Biochemist: A loop tyrosine, set between a glycine and an isoleucine, is the landmark of this site on ICEBs1 excisionase. The binder is an antibody Fv.

Target: MNAKTDDVFVRSAELQEMLGVKRTKAFLIIKQLNKELADKGYITIRGRVPRKYFYERLGIVGAKA

Starting design: VH: QVQLVQSGAEVKKPGSSVKVSCKASGGSVSDFIVSWVRQAPGQGLEWMGWILPRFGVINYAQKFQGRVIITADESSNTAYMELNSLKSEDTAVYYCAKERVIYDAEGYLTRDIPLDIWGQGTMVTVSS VL: DIVLTQTPLSLPVSLGDQASISCRSSQSLLDSDGNTQLHWYLQKPGQSPKLLIYKASNRASGVPDRFSGSGSGTDFTLKISRVEAEDLGVYFCSQSLRPSSDTFGAGTKLELK

This is the structural model for those sequences.
């Protein structure tokens, strides 16, 4: 496992800024997206969601690789 | 190769708690999943939960939710399982075991190789 | 919870026999990556379990090629082509489809006739 994971994940603060939502709603969005990933069998980390999944689920074009 | 060495056998009274240790060598406990599995005498295997310490990810089996606490201490390279409110049916051998995790081809964190290295087991006997 | 039903619960054999152990899952064990999250362990008397087969058909390191796993969806089989004395013990299937819901089958005891 590699320590270079920060670019891979979107955390609450970034999500709040990107979507214009407050901390409580940002937490709920992350929780919901992580539930979807967990239901698919992936390991999820509380408080952050994979950037790729976040962009795919929200339809954001131009997500970083 | 990773090795897991567990703490010694324990005899406990009903209502008390037990904390079993699982010390890793040959690798960092932070870099793999440590799972806890128990086996009552003459019975099958029962998964209790696991921890991936690097990210603080913990999953518990529903049956043990609220009674089990799984932790890890990087400085001692040791994982722990604490089971509270012990009953006679908690008499069992408790195992820790390692799972390998990877990022898959899509970049998602996944379990790769399940329970490939096991500790020697810790007998916990709960009796009056 | 995903229930794993193993058959038989006891399998008497002679050394040199072929042996076949079944594990049936209450749900498909195919994950979103196309991997089947069904695994097999052997527990010899007085020992910790050891991983034999993972993801239905992959032999773990050091496992002899007389062990093979097959199946998909809900029906899985572990085969031993020629049983040896060190193969005696209890075989468990397990599943790890979702992070919080691992389960084991009840076990199959492989024993001498």
């Amino acid at each position: 496992m590699n320590a270079k994971t920060d670019d891979v994940f979107v955390r609450s603060a970034e999500l709040q800024e990107m979507l214009g939502v407050k901390r409580t709603k940002a937490f709920l969005i992350i929780k919901q997206l992580n539930k979807e990933l967990a239901d698919k069998g992936y390991i999820t980390i509380r408080g952050r969601v994979p950037r790729k999944y976040f962009y795919e689920r929200l339809g954001i074009v131009g997500a970083k690789a | 190769q990773v090795q897991l060495v567990q703490s010694g056998a324990e005899v406990k009274k009903p209502g008390s708690s037990v904390k079993v240790s699982c010390k890793a060598s040959g690798g960092s406990v932070s870099d793999f999943i440590v799972s806890w599995v128990r086996q009552a005498p003459g019975q099958g295997l029962e998964w209790m939960g696991w921890i991936l310490p690097r990210f603080g990810v913990i999953n518990y089996a529903q049956k043990f939710q609220g009674r089990v606490i799984i932790t890890a201490d990087e400085s001692s390279n040791t994982a722990y399982m604490e089971l509270n409110s012990l009953k006679s049916e908690d008499t069992a051998v408790y195992y820790c075991a390692k799972e390998r995790v990877i990022y898959d081809a899509e970049g998602y964190l996944t379990r790769d190789i399940p329970l490939d290295i096991w500790g020697q087991g810790t007998m916990v006997t709960v009796s009056s | 919870d995903i229930v794993l039903t193993q058959t038989p619960l006891s399998l008497p054999v002679s050394l040199g026999d072929q042996a076949s152990i079944s594990c049936r899952s209450s749900q498909s064990l195919l994950d979103s990556d196309g991997n089947t999250q069904l695994h097999w362990y052997l527990q010899k008397p007085g020992q910790s379990p050891k991983l034999l087969i993972y993801k239905a058909s992959n032999r773990a390191s050091g496992v002899p090629d007389r062990f093979s796993g097959s199946g998909s969806g809900t029906d899985f089989t572990l085969k031993i082509s020629r049983v040896e004395a060190e193969d005696l013990g209890v075989y468990f299937c397990s599943q790890s489809l979702r992070p919080s819901s691992d389960t084991f089958g009840a076990g199959t005891k492989l024993e001498l006739k």

How should I read the variants?

Structural biologist: Every structure and binding effect here is computed, not measured. H: and L: mark the binder's heavy and light chains, each numbered sequentially, and unprefixed residues, like that tyrosine, Y42, are the target's. Each variant is compared with the parent sequence, the best design so far.

Biochemist: Explain briefly how Y to H at position H:103, A to S at H:105 and T to R at H:110, all in CDR-H3, change binding.

Structural biologist: They boost predicted binding and are kept. The starting design has no reliable placement on the target. Now H:H103 rests against F9, H:S105 grazes V8, and H:R110 lies on Y42 while hydrogen bonding to the K40 backbone. No single substitution can take the credit.

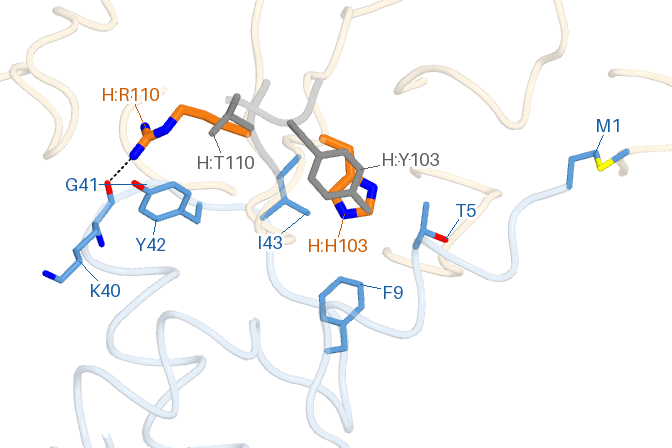
T to R at H:110 and Y to H at H:103 near F9, K40 and Y42, with old side chains gray, new ones orange and target residues blue. In every panel, a dashed line is a polar contact in that particular model; a bond that most other predictions lack is treated as absent in the text.

Biochemist: Should E to D at position H:106, in CDR-H3, go into affinity maturation?

Structural biologist: Yes, it is predicted to help, and it carries forward. Both acids lie against K52 and form a salt bridge with it, so the contacts don't explain the shorter side chain's advantage.

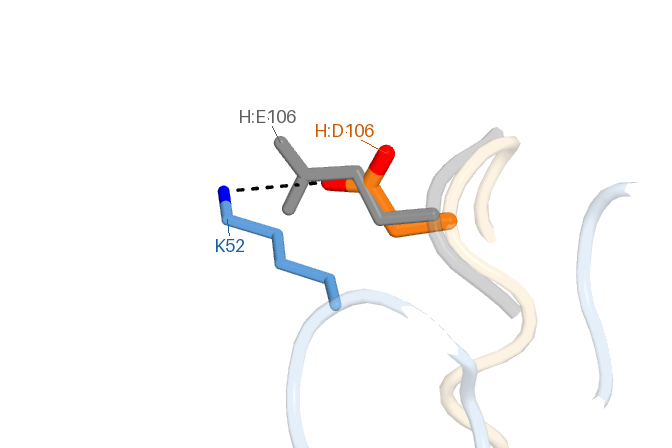
E to D at H:106 beside K52.

Biochemist: Do L to V at position H:109, R to V at H:110 and D to Y at L:31, in CDR-L1, make the binder stick better?

Structural biologist: No, predicted binding is far worse, with no dependable pose. In the parent sequence, H:L109 packs against I43 and pairs with its backbone, while L:D31 only skims K40. Valine at H:110 cannot supply arginine's side-chain hydrogen bond, which may contribute.

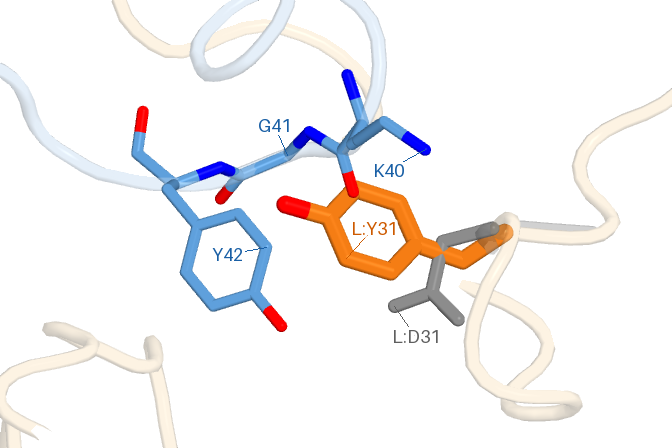
D to Y at L:31 near K40, G41 and Y42, with the variant laid onto the earlier pose.

Biochemist: Is the variant with D to N at position H:31, D to E at H:106 and L to H at H:109 a stronger binder?

Structural biologist: No, it is modelled as about equivalent, so the parent sequence stays. H:31, in CDR-H1, makes no lasting contact either way, and H:E106 keeps the salt bridge. H:H109 retains the backbone bond to I43 but loses the packing, perhaps offset by H:L52 and H:V101 settling against I43.

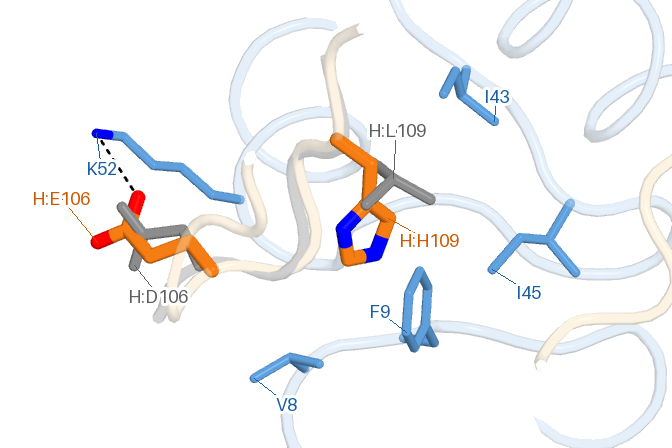
L to H at H:109 and D to E at H:106, with F9, I43 and K52.

Biochemist: Will W to V at position H:50, G to P at H:107 and R to N at L:98 make binding worse?

Structural biologist: Yes, far worse in the prediction, and the placement becomes uncertain. The variant gives up a CDR-H2 tryptophan on I43, a CDR-L3 salt bridge to D39, and a CDR-H3 glycine that brushes V8, F9 and P50. Any of these losses could matter.

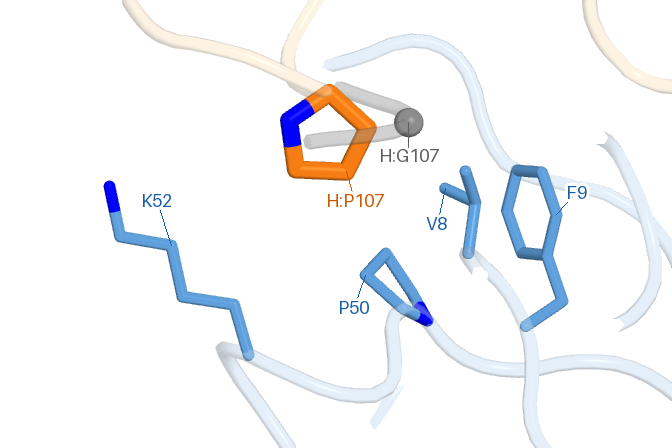
G to P at H:107 near V8, F9 and P50.

Biochemist: How do G to L at position H:107, L to Y at H:109 and R to L at H:110 change binding?

Structural biologist: They severely erode predicted binding, leaving no trustworthy complex. Leucine cannot replace arginine's hydrogen bond to K40, and the loop may need glycine's flexibility. The tyrosine's own effect cannot be separated out.

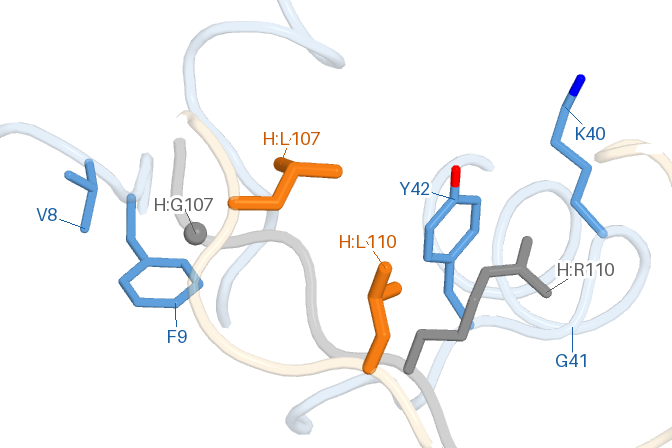
R to L at H:110 and G to L at H:107 near V8, F9, K40 and Y42, with the variant laid onto the earlier pose.

Biochemist: Should G to I at position H:107, L to Q at H:109 and R to M at L:98 go forward?

Structural biologist: No, they are expected to undermine binding badly, and no clear pose emerges. A branched side chain replaces glycine, a polar one replaces the leucine on I43, and methionine lacks the charge to pair with D39. Each is a plausible cost.

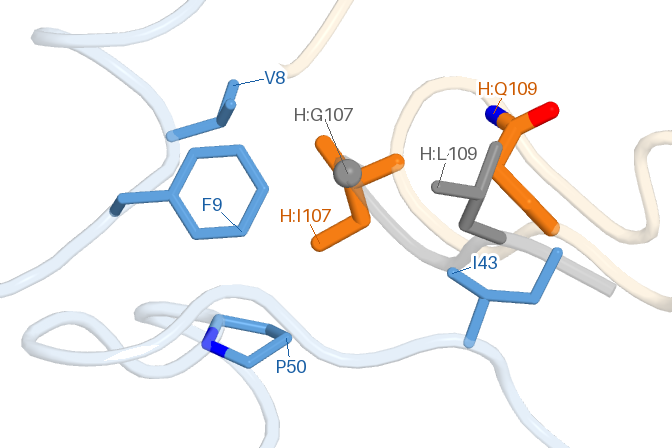
L to Q at H:109 and G to I at H:107, with V8, F9, I43 and P50.

Biochemist: In your view, do G to L at position H:107, L to F at H:109 and P to V at L:99, in CDR-L3, improve the grip?

Structural biologist: No, computed binding is much worse. H:L107 packs against V8 and F9, H:F109 keeps both interactions with I43, and L:V99 meets G41 where proline skimmed A38 and Y42. H:V101 gains packing on I43, and L:S32 switches its hydrogen bond from the K40 backbone to Y42. These contacts don't readily explain so large a drop.

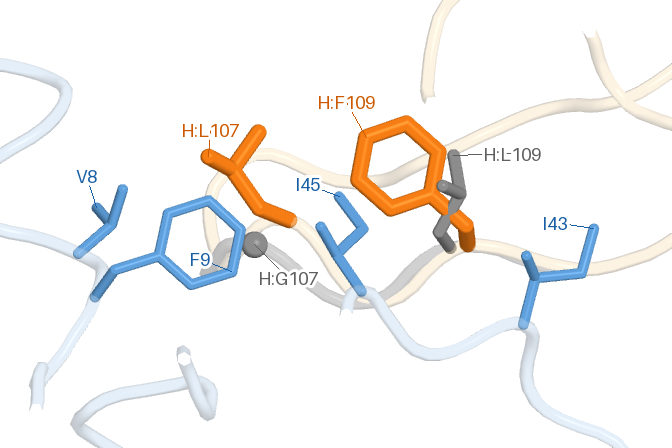
L to F at H:109 and G to L at H:107, with V8, F9, I43 and I45.

Biochemist: Is the variant with V to I at position H:101 and H to Y at H:103, both in CDR-H3, stronger than the parent sequence?

Structural biologist: Yes, it is predicted to be stronger and takes over. H:I101 only grazes I43, as valine did, but the restored H:Y103 sits against F9, which histidine hardly reaches in the parent sequence. Better aromatic packing may be the reason, though neither substitution is isolated.

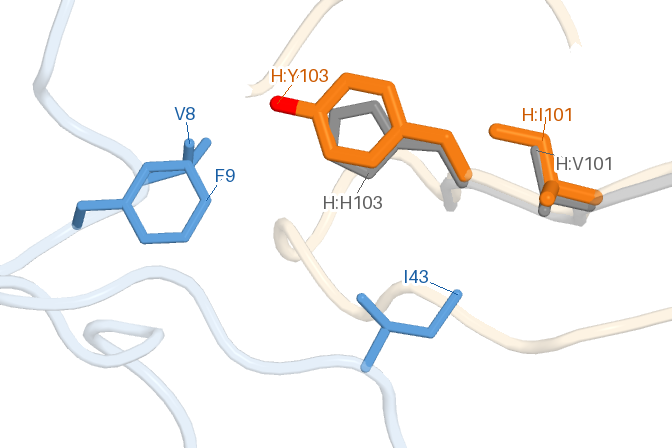
H to Y at H:103 and V to I at H:101, with V8, F9 and I43.

Biochemist: Will the variant with S to D at position H:105 and Y to M at H:108 bind worse?

Structural biologist: Yes, worse as modelled. H:105 brushes V8 either way. H:Y108, in CDR-H3, nestles among L37, Y42, P50 and Y53 and hydrogen bonds to the Y53 backbone. Methionine keeps only Y42 and P50, suggesting that the ring and hydroxyl matter.

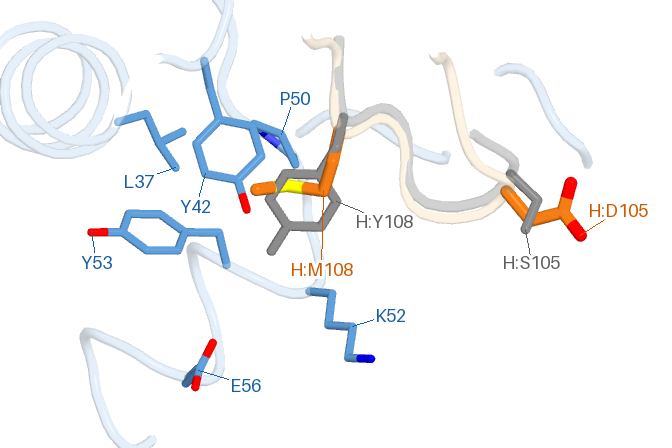
Y to M at H:108 and S to D at H:105, with L37, Y42, P50 and Y53.

Biochemist: Explain what D to E at position H:106, L to Y at H:109 and D to M at L:31 do to binding.

Structural biologist: They boost predicted binding and enter the parent sequence. H:E106 keeps the K52 salt bridge. H:Y109 holds the I43 backbone bond and packs against F9 and I45, where leucine covered I43 and I45. L:M31 lies on G41 and Y42, a surface that plausibly suits it better than aspartate, which merely skimmed K40. Nearby, H:I101 closes on I43, L:S32 bonds to Y42 and L:R98 to the D39 backbone, although other packing on I43, P50 and K40 is lost. The credit belongs to the set.

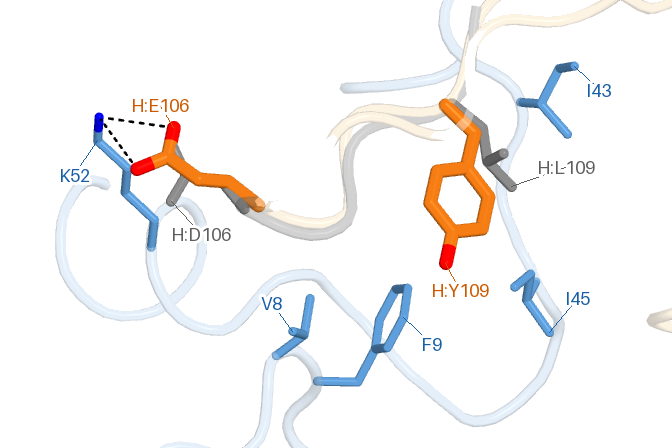
L to Y at H:109 and D to E at H:106, with F9, I43, I45 and K52.

Biochemist: Should Y to P at position H:108 and R to T at H:110 be adopted?

Structural biologist: No, they are predicted to undermine binding greatly. Proline touches Y42 and P50 but loses L37, K52 and Y53, hydrogen bond included. Threonine still meets Y42. H:E106 also loses its packing on K52, and H:Y109 on F9, so the disturbance seems to spread along the loop.

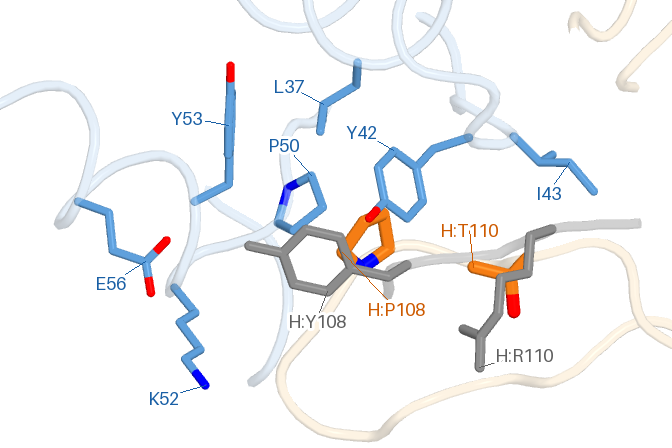
Y to P at H:108 and R to T at H:110, with L37, Y42, P50 and Y53.

Biochemist: Do R to G at position H:110, S to A at L:32 and D to R at L:33 make it stick better?

Structural biologist: No, modelled binding is far worse, without a credible pose. In the parent sequence, H:R110 leans on Y42, L:S32 in CDR-L1 bonds to both Y42 and the K40 backbone, and L:D33 grazes Y42. Removing the H:110 side chain and the serine hydroxyl probably loosens the hold on that tyrosine.

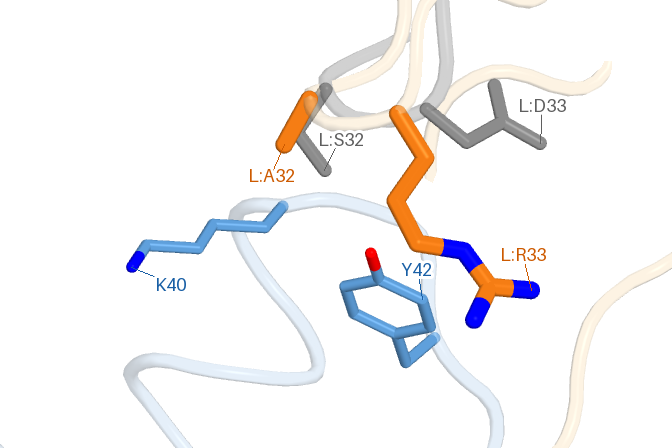
S to A at L:32 and D to R at L:33 beside K40 and Y42.

Biochemist: Is the variant with E to S at position H:106, G to Y at H:107 and D to T at L:33 stronger?

Structural biologist: No, it is predicted to be much weaker. Serine forfeits the K52 salt bridge, L:T33 just brushes K40, and the pose shifts. H:Y107 bonds to E56 and packs among L37, Y42, K52 and Y53, apparently displacing H:Y108 from L37 and Y42. H:W50 leaves I43, and new contacts from H:L52 and H:D104 don't seem to compensate.

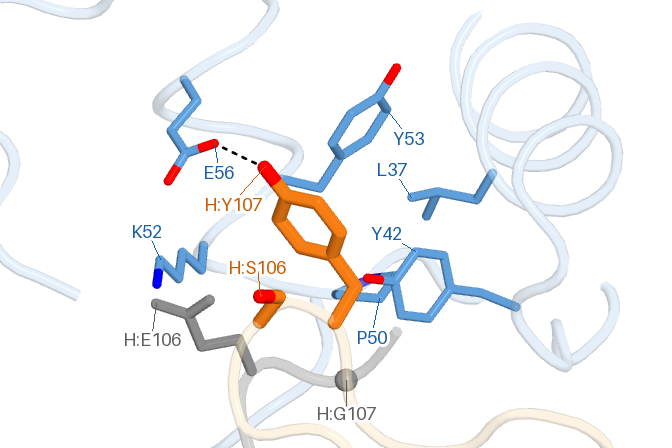
G to Y at H:107 and E to S at H:106 near L37, Y42, K52 and E56, with the old binder laid onto the new pose.

Biochemist: Are I to L at position H:101 and Y to R at H:108 going to worsen binding?

Structural biologist: Yes, by a wide predicted margin. H:L101 still meets I43, though H:R111 no longer does. H:R108 keeps Y42 and Y53 and gains a salt bridge to E56, but loses L37, K52 and the backbone hydrogen bond. The charge pair appears a poor trade for tyrosine's fit.

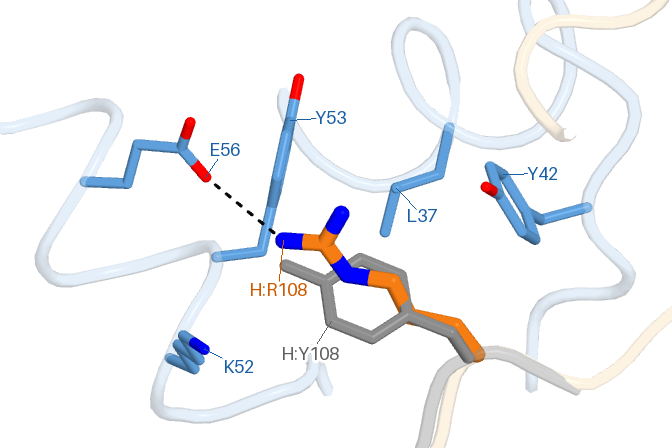
Y to R at H:108, with L37, Y42, Y53 and E56.

Biochemist: How do Y to R at position H:108, Y to I at H:109 and M to D at L:31 change binding?

Structural biologist: They sharply erode computed binding, and the binder has no convincing placement. The likely cost is losing both tyrosine rings, which together reach from Y53 to F9, along with the methionine on G41 and Y42.

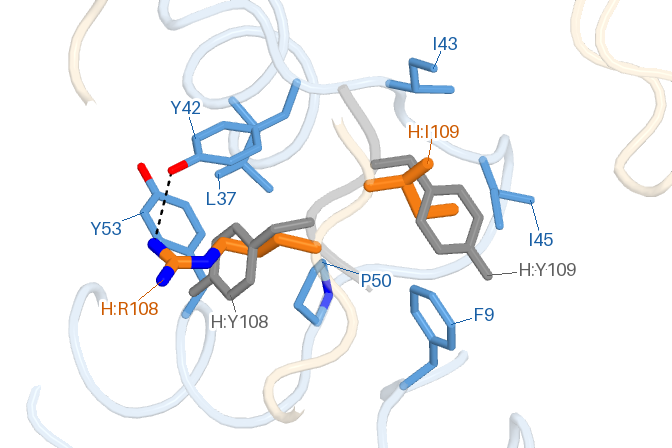
Y to R at H:108 and Y to I at H:109, with F9, L37, Y42, I45 and Y53.

Biochemist: Should S to M at position L:32 and P to W at L:99 go into affinity maturation?

Structural biologist: No, they are expected to weaken binding. L:M32 rests on D39 and K40 but lacks serine's hydrogen bonds, and L:W99 keeps A38 while losing G41. H:W50 comes off I43, and L:M31 off G41 and Y42, perhaps because the added bulk holds the surfaces apart.

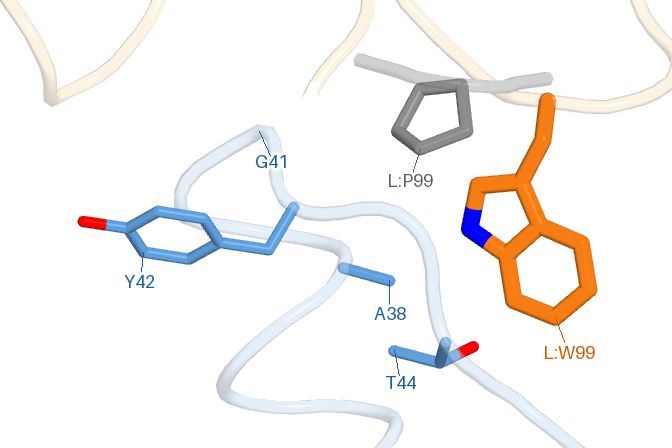
P to W at L:99 near A38, G41 and Y42.

Biochemist: Which design comes out best?

Structural biologist: This one: VH: QVQLVQSGAEVKKPGSSVKVSCKASGGSVSDFIVSWVRQAPGQGLEWMGWILPRFGVINYAQKFQGRVIITADESSNTAYMELNSLKSEDTAVYYCAKERIIYDSEGYYRRDIPLDIWGQGTMVTVSS VL: DIVLTQTPLSLPVSLGDQASISCRSSQSLLMSDGNTQLHWYLQKPGQSPKLLIYKASNRASGVPDRFSGSGSGTDFTLKISRVEAEDLGVYFCSQSLRPSSDTFGAGTKLELK

It is predicted to bind far better than the start, with a confidently modelled interface. It carries V to I at H:101, A to S at H:105, L to Y at H:109, T to R at H:110 and D to M at L:31. H:103 and H:106 are back to their starting residues.

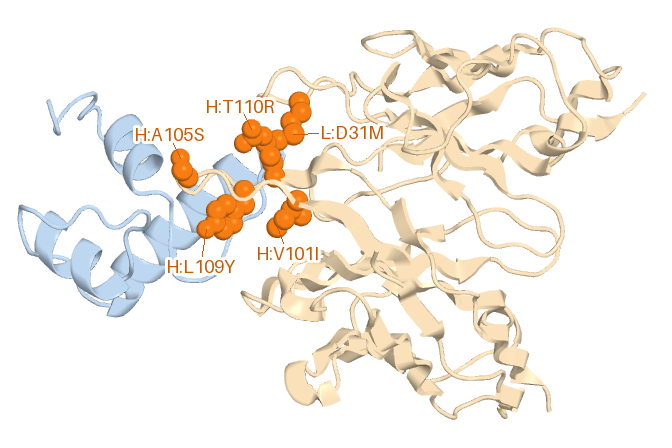
The final complex, with the target pale blue, the binder pale orange and side chains that differ from the start as orange spheres.

Biochemist: So what does this target want from a binder?

Structural biologist: The predictions favor a CDR-H3 with tyrosine at H:108, packed among L37, Y42, K52 and Y53 and bonded to the Y53 backbone. Beside it, they favor a large side chain such as tyrosine at H:109, whose backbone pairs with I43, and an acid of either length at H:106 facing K52. Y42 is surrounded by arginine at H:110, methionine at L:31 and a hydrogen-bonding serine at L:32. H:W50, H:I101 and H:R111 cover the nonpolar I43, H:F55 and H:V57 cover I45, L:R98 meets D39, and L:P99 fits against A38 and G41.

They disfavor replacing H:G107, H:Y108 or H:R110, removing the L:S32 hydroxyl or the L:R98 charge, and swapping out L:P99, although each of those changes comes only in combination with others. Extra bulk or a new salt bridge is not predicted to pay when it costs the existing packing and hydrogen bonds.